Shaping a nanobody against a bacterial STAS domain

The target is a bacterial protein containing a STAS domain. The site lies mainly toward the end of its sequence, where helices, strands and loops present a mix of aromatic, polar and acidic side chains. The binder is a 121-residue nanobody, numbered sequentially rather than by an antibody convention.

Target sequence: MNKPVECHIRVDPPWLMINPVGYFAEALGKKLTESVKAVNLQGLKYVIFDFSEAPVVNSNGLAALIDICENLQDTHHLEIGFCKMSNLVLEAFQIAGMNQVGTLFATVEEAKAYFGS

Starting nanobody: DVQLQESGGGSVQAGGSLTLSCTASGLNGRSYRLGWYRQAPGKERELIATILYDGKTNYKDSVQGRFIITRDNTGDNTKSTVTLQMNRLKPEDTAVYYCNTYNYFTREETWGQGTRVTVSS

Co-folded model of the target and the binder:
Amino acid sequence: MNKPVECHIRVDPPWLMINPVGYFAEALGKKLTESVKAVNLQGLKYVIFDFSEAPVVNSNGLAALIDICENLQDTHHLEIGFCKMSNLVLEAFQIAGMNQVGTLFATVEEAKAYFGS
Amino acid sequence: DVQLQESGGGSVQAGGSLTLSCTASGLNGRSYRLGWYRQAPGKERELIATILYDGKTNYKDSVQGRFIITRDNTGDNTKSTVTLQMNRLKPEDTAVYYCNTYNYFTREETWGQGTRVTVSS
């Protein structure tokens, strides 16, 4: 059985919580883009991505993620956190320099502690 | 491995100013809180000021308005310099001051060796 791609978004000001589900490739990248566009960003300061249900990313998914993060930062002035990456996702993130795009955290709790300081 | 190099300690008369500096090298990315602790003789070590990558600061009440923490990061995020400007110093500010880092990704903490500040009446 093929697992469907999903993108769960929860708005809890000042937080935007994003939980991609499935293989983070072109399809999930498109789903994420559409889902983020539908969100009212007023009152939000931080975006936290939780990768606990997206254990693998490819180059197309990563390119989409970078584009979304740059838009959230440059146009909407949100700060970006990445949490709960698998070893495979973390390796891809390190090669792509994602620690220059956003801030890496061990857990969502650490991200909230950092940004909520 | 993170390395911390502290400087700027010394002696000063009450009402004077000192600037402490700490260069943190061996960093990887944006996940570090940098800050200063101090330990006066016979007292517990206390956090006095912190600064995040984006410049957000926190101060202990007893130094608020007198101490200013600033942070400069290299563009590749491998090095940061943190400065603590200490103004209107009081004898109560006499302590060993420690530079500190905390990494919110790895949960690792690193301490400087400490620099002594003495404020005389």

All structures and binding effects described here are computed, and none has been measured. Every mutation is in the binder, and each mutant is compared with the parent, the best design up to that point.

The thing to know about L52I+D54F is that it strengthens the predicted interaction. In CDR2, I52 rests against target Y114, as leucine did. D54 sat beside the like-charged target E79, whereas F54 packs against E79, Y114 and F115. Relief of repulsion plausibly helps, though neither mutation is tested alone. This mutant becomes the parent.

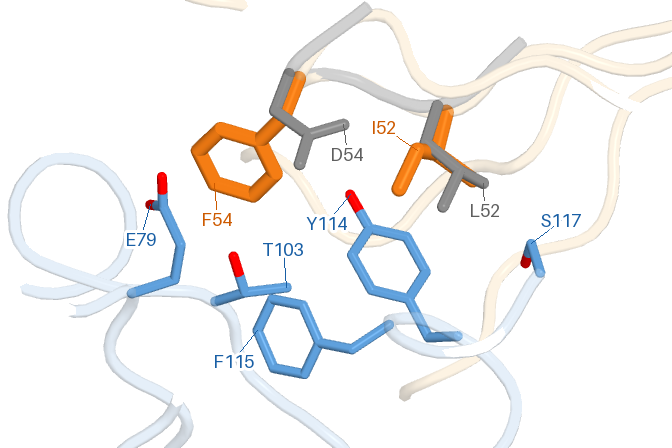
L52I+D54F near target E79, Y114 and F115, with old side chains gray, new ones orange and target residues blue. Each close-up shows one of several predicted models, with close polar atoms joined by dashes; the text counts only contacts that most of the models share.

If S31V+Y53E is made, the binder is expected to bind far worse, and no reliable pose emerges. Valine cannot replace the hydrogen bond from CDR1's S31 to the target L104 backbone. Glutamate adds charge where binder Y53 only brushed target Y114.

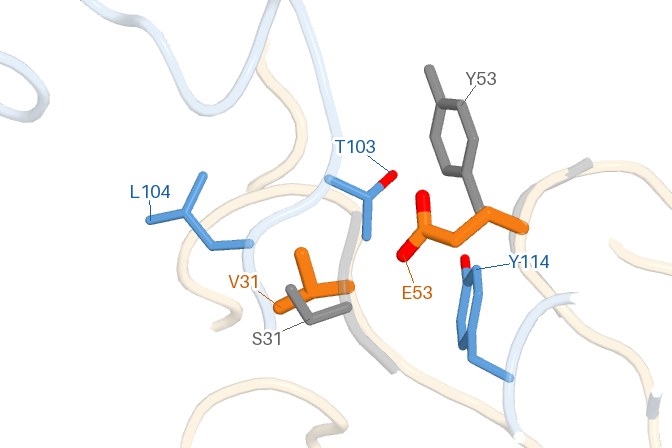
S31V+Y53E overlaid on the parent's pose, near target L104 and Y114.

The S31N+Y104G substitutions sharply reduce predicted affinity, leaving the pose uncertain. Glycine removes the CDR3 ring that lay against target F105, E110, A113 and Y114. Asparagine is polar but may be too long to reproduce serine's bond.

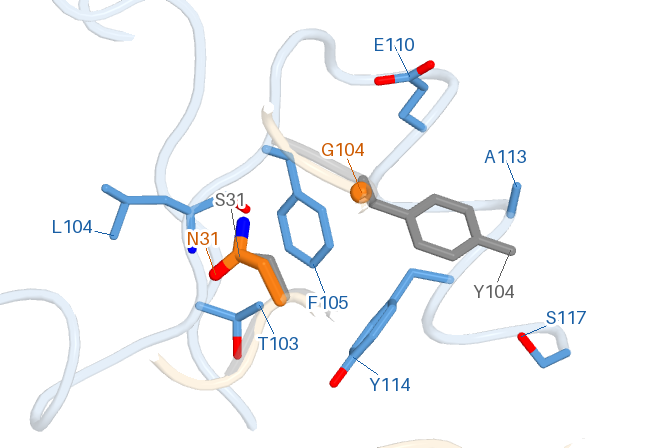
S31N+Y104G overlaid on the parent's pose, near target L104, F105 and Y114.

Benchmarked against the parent, Y104L+F105M ranks far lower for predicted binding, with no dependable pose. Binder F105 had nestled against target L90, L104 and F105. Both replacements are hydrophobic, which suggests that this surface also needs the shape of at least one ring.

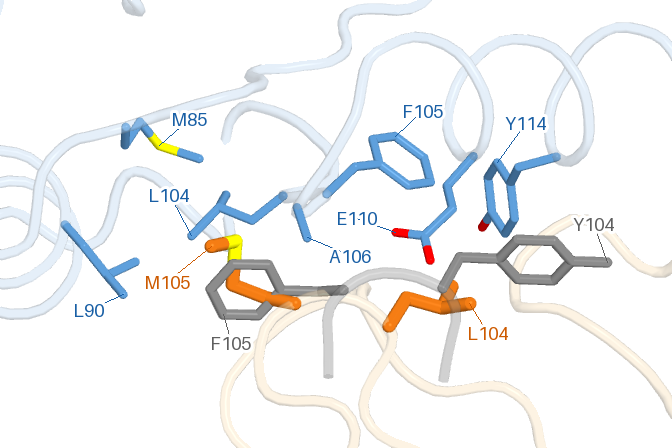
Y104L+F105M near target L90, L104, F105 and Y114.

Y104E+F105D greatly weakens the modelled interaction, and the binder finds no convincing placement. The same rings give way to acids, which probably suit neither the hydrophobic patch nor nearby target E110.

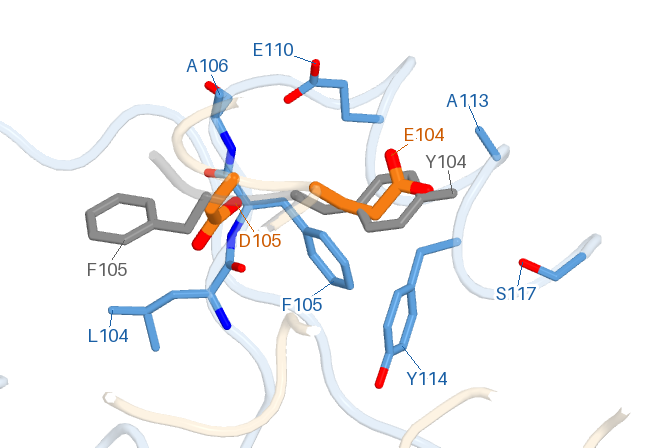
Y104E+F105D overlaid on the parent's pose, near target F105, E110 and Y114.

With N58D+Y104F, the binder is predicted to bind much worse, again without a trustworthy pose. Position 104 loses only its hydroxyl, while CDR2's N58, which grazed target S117, becomes charged. Either change could be responsible.

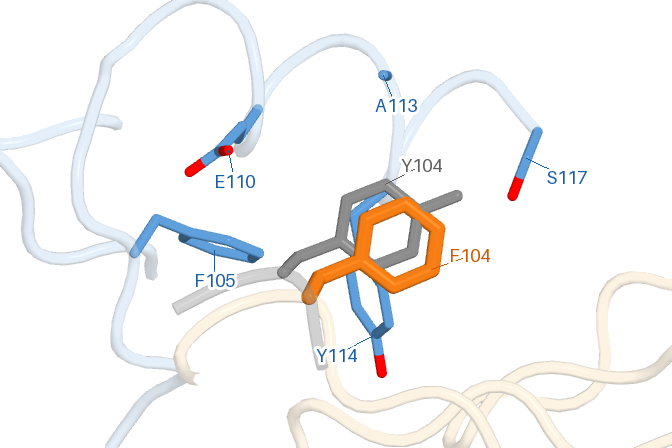
Y104F near target F105, E110, A113 and Y114.

The R30S+S31Q pair strongly reduces computed affinity. In CDR1, R30 had hydrogen-bonded to the target Q100 backbone and packed against T103. S30 bonds to target E110 instead, and Q31 makes no lasting contact. Binder N28 also loses target N99, and binder F54 leaves E79 and F115, suggesting a shifted pose.

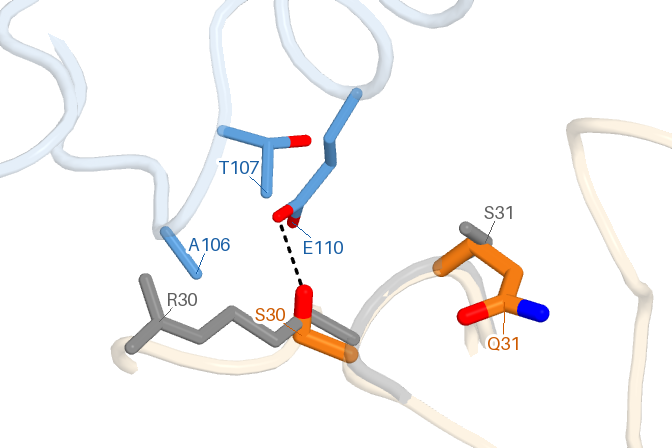
R30S+S31Q near target T107 and E110, with the parent overlaid on the new pose.

Set against the parent, Y53W+F54Q ranks higher for predicted binding. W53 hydrogen-bonds through its backbone to target Y114, which Y53 scarcely reached. Q54 gives up target F115 but still packs against E79 and Y114, and adds hydrogen bonds to T103 and Y114. Binder R30 gains a bond to the target N99 backbone. A neutral amide seems well suited to this partly polar spot, although the two mutations share the credit. Both pass into the new parent.

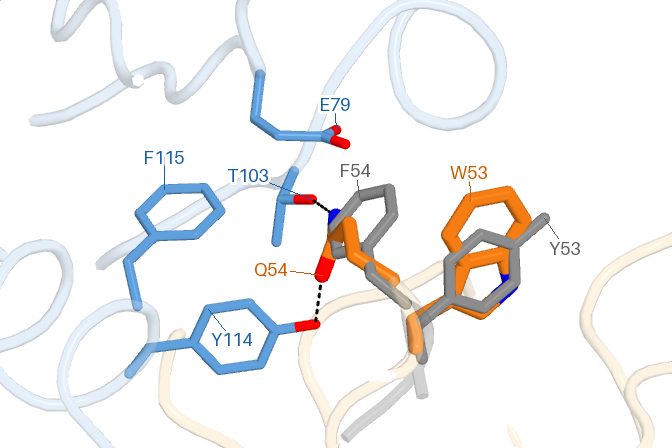
Y53W+F54Q near target E79, T103, Y114 and F115.

R33L+W53F greatly weakens the predicted interaction, leaving no settled pose. CDR1's R33 only skimmed target Y114, and W53 bonded to it through the backbone, so the direct contacts do not readily explain the loss.

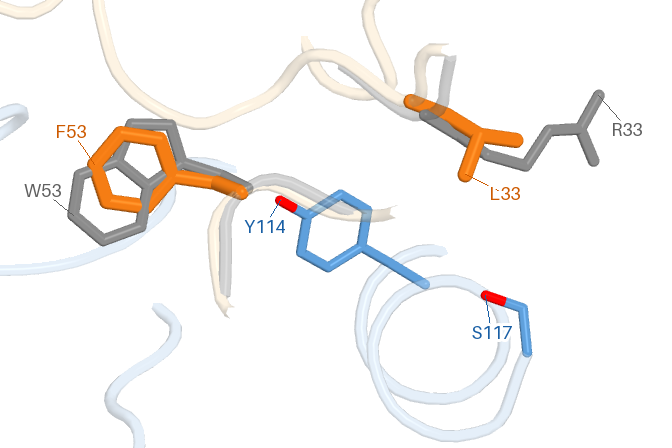
R33L+W53F near target Y114 and S117.

If R33Y+W53I is made, binding is expected to be far poorer, and the pose is again unresolved. The same residues beside target Y114 are replaced, so one or both may help hold the loops in shape.

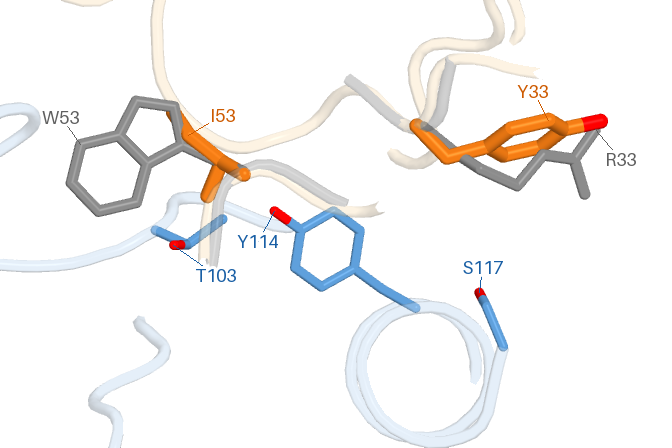
R33Y+W53I overlaid on the parent's pose, near target T103 and Y114.

The S31R+Y104R substitutions steeply lower modelled affinity, and no credible pose remains. Arginine at 104 might seem a partner for target E110, but it sacrifices the tyrosine ring. At 31, it may crowd the target backbone that serine approached closely.

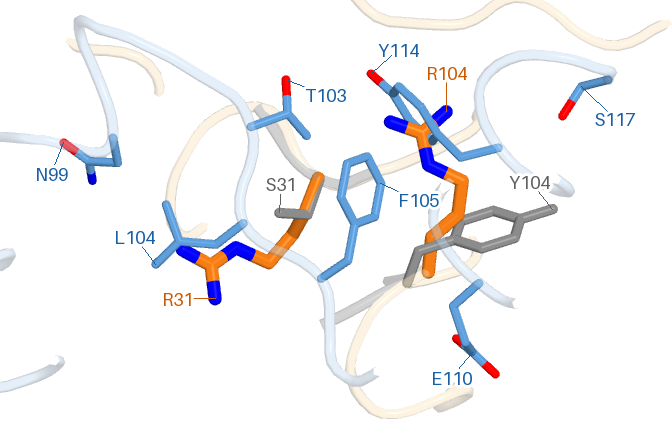
S31R+Y104R overlaid on the parent's pose, near target L104, E110 and Y114.

Compared with the parent, R30Q+T50I ranks far lower for predicted binding and lacks a reliable pose. Glutamine is shorter than arginine and may not reach the backbone of target N99 and Q100. CDR2's T50 had no stable target contact, so any effect there is probably indirect.

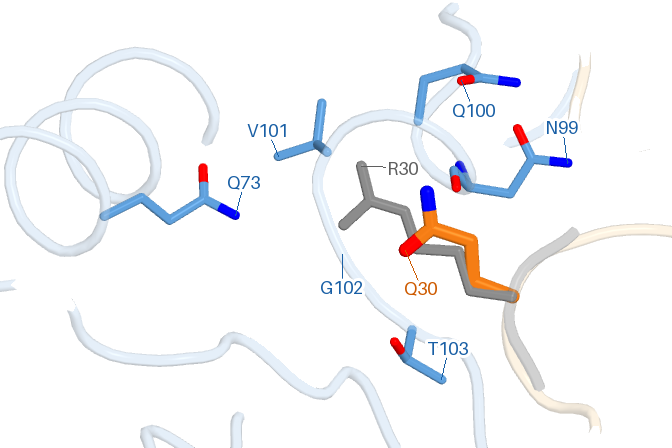
R30Q overlaid on the parent's pose, near target N99, Q100 and T103.

The thing to know about Y32L+Q54L is that it greatly weakens the computed interaction. Position 32 in CDR1 just brushes target Y114 before and after. L54 packs against target E79, Y114 and F115 but loses glutamine's hydrogen bonds, which the extra packing may not repay.

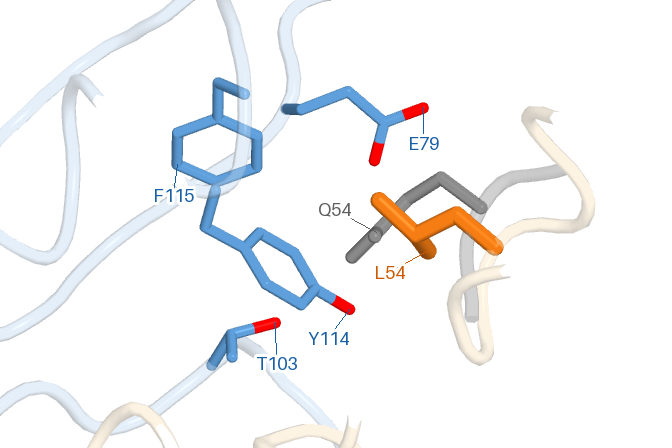
Q54L near target E79, T103, Y114 and F115.

With I52L+N58D, the binder is expected to bind much worse. L52 still meets target Y114, but D58 loses asparagine's contact with target S117. Binder W53 loses its bond to Y114, Q54 its bond to T103, and Y104 its packing against A113.

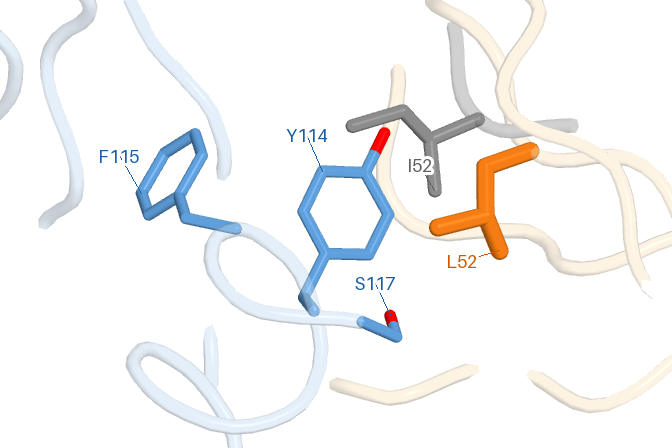
I52L near target Y114, F115 and S117.

The R30M+I52P pair sharply reduces predicted affinity, with no clear pose. Methionine cannot donate arginine's hydrogen bonds to the target backbone, and proline may distort CDR2 where isoleucine lay against target Y114.

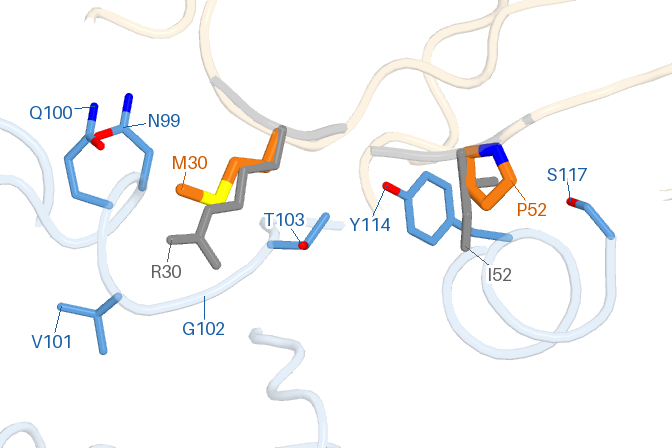
R30M+I52P overlaid on the parent's pose, near target N99, Q100 and Y114.

Benchmarked against the parent, I52M+N58Y ranks far lower for modelled binding and cannot be placed with confidence. Methionine trades a branched side chain for a flexible one at target Y114, and tyrosine may be too bulky beside target S117.

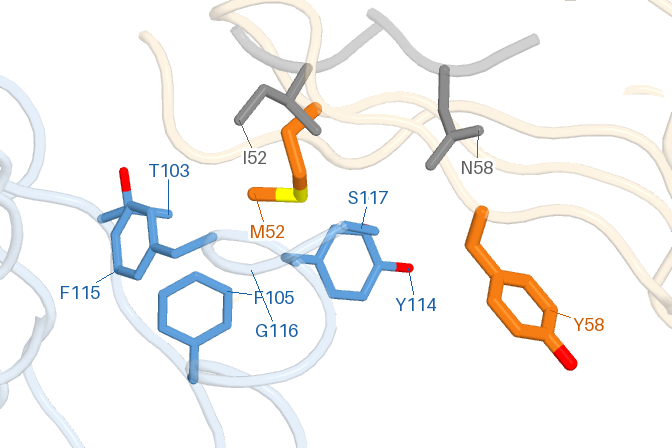
I52M+N58Y near target Y114 and S117.

R30K+Y102F greatly weakens the predicted interaction. K30 keeps the contacts with target T103 and Y114 but loses the bonds to N99 and Q100, so positive charge alone seems insufficient. In CDR3, F102 loses tyrosine's faint touch on target E110, and binder R107 no longer packs there.

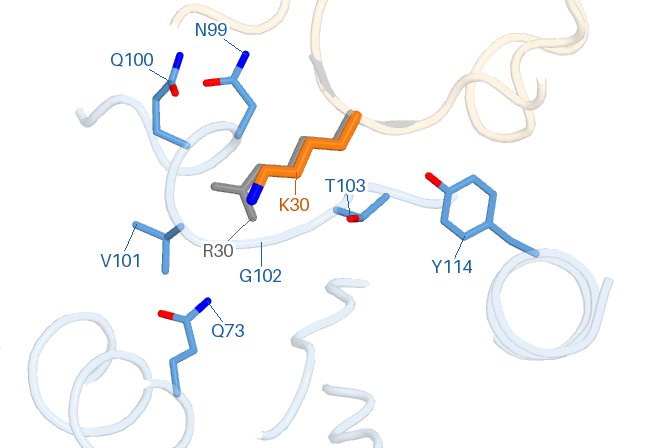
R30K near target N99, Q100, T103 and Y114.

If I52L+R107K is made, the binder is predicted to bind far worse. K107 touches target E110 but lacks arginine's salt bridge. L52 still contacts target Y114, yet binder W53 loses its bond to Y114 and Q54 its bond to T103. The same losses accompanied I52L earlier, hinting that isoleucine positions its neighbors.

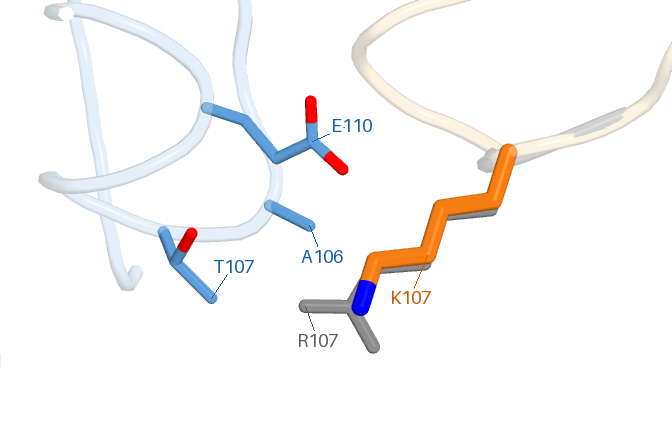
R107K near target A106, T107 and E110.

The best design overall carries L52I+Y53W+D54Q. It ranks far above the start for predicted binding, and its modelled interface is moderately confident.

Final nanobody: DVQLQESGGGSVQAGGSLTLSCTASGLNGRSYRLGWYRQAPGKERELIATIIWQGKTNYKDSVQGRFIITRDNTGDNTKSTVTLQMNRLKPEDTAVYYCNTYNYFTREETWGQGTRVTVSS

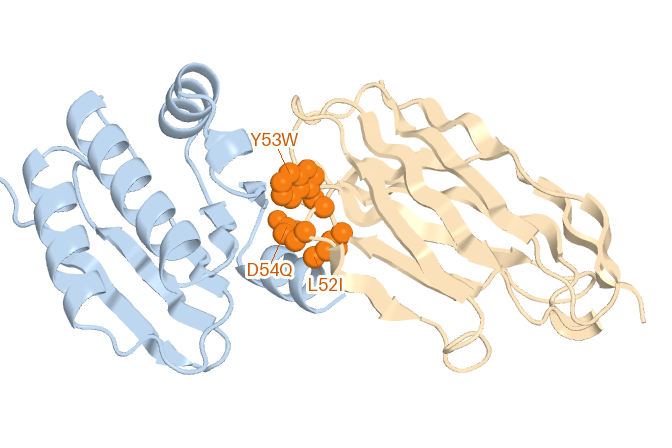
The final complex, with the target pale blue, the binder pale orange and side chains that differ from the start as orange spheres.

The predictions favor a binder that surrounds target Y114 and bonds to the exposed backbone nearby. Because the mutations come in pairs, each positional preference is an inference. In CDR2, the favored arrangement is branched I52 against Y114, tryptophan at 53, and neutral, hydrogen-bonding Q54 beside target E79 and T103, with N58 against target S117. In CDR1, it is long R30 reaching the backbone of target N99 and Q100, and small, polar S31 at target L104. In CDR3, it is aromatic Y104 and F105 over the patch around target F105, with R107 forming a salt bridge to target E110.

The predictions disfavor acids at binder positions 54 and 58, bulkier residues at 31, and loss of the CDR3 rings. Even swaps that look mild, such as arginine to lysine or isoleucine to leucine, warrant caution, as does replacing the lightly contacting R33.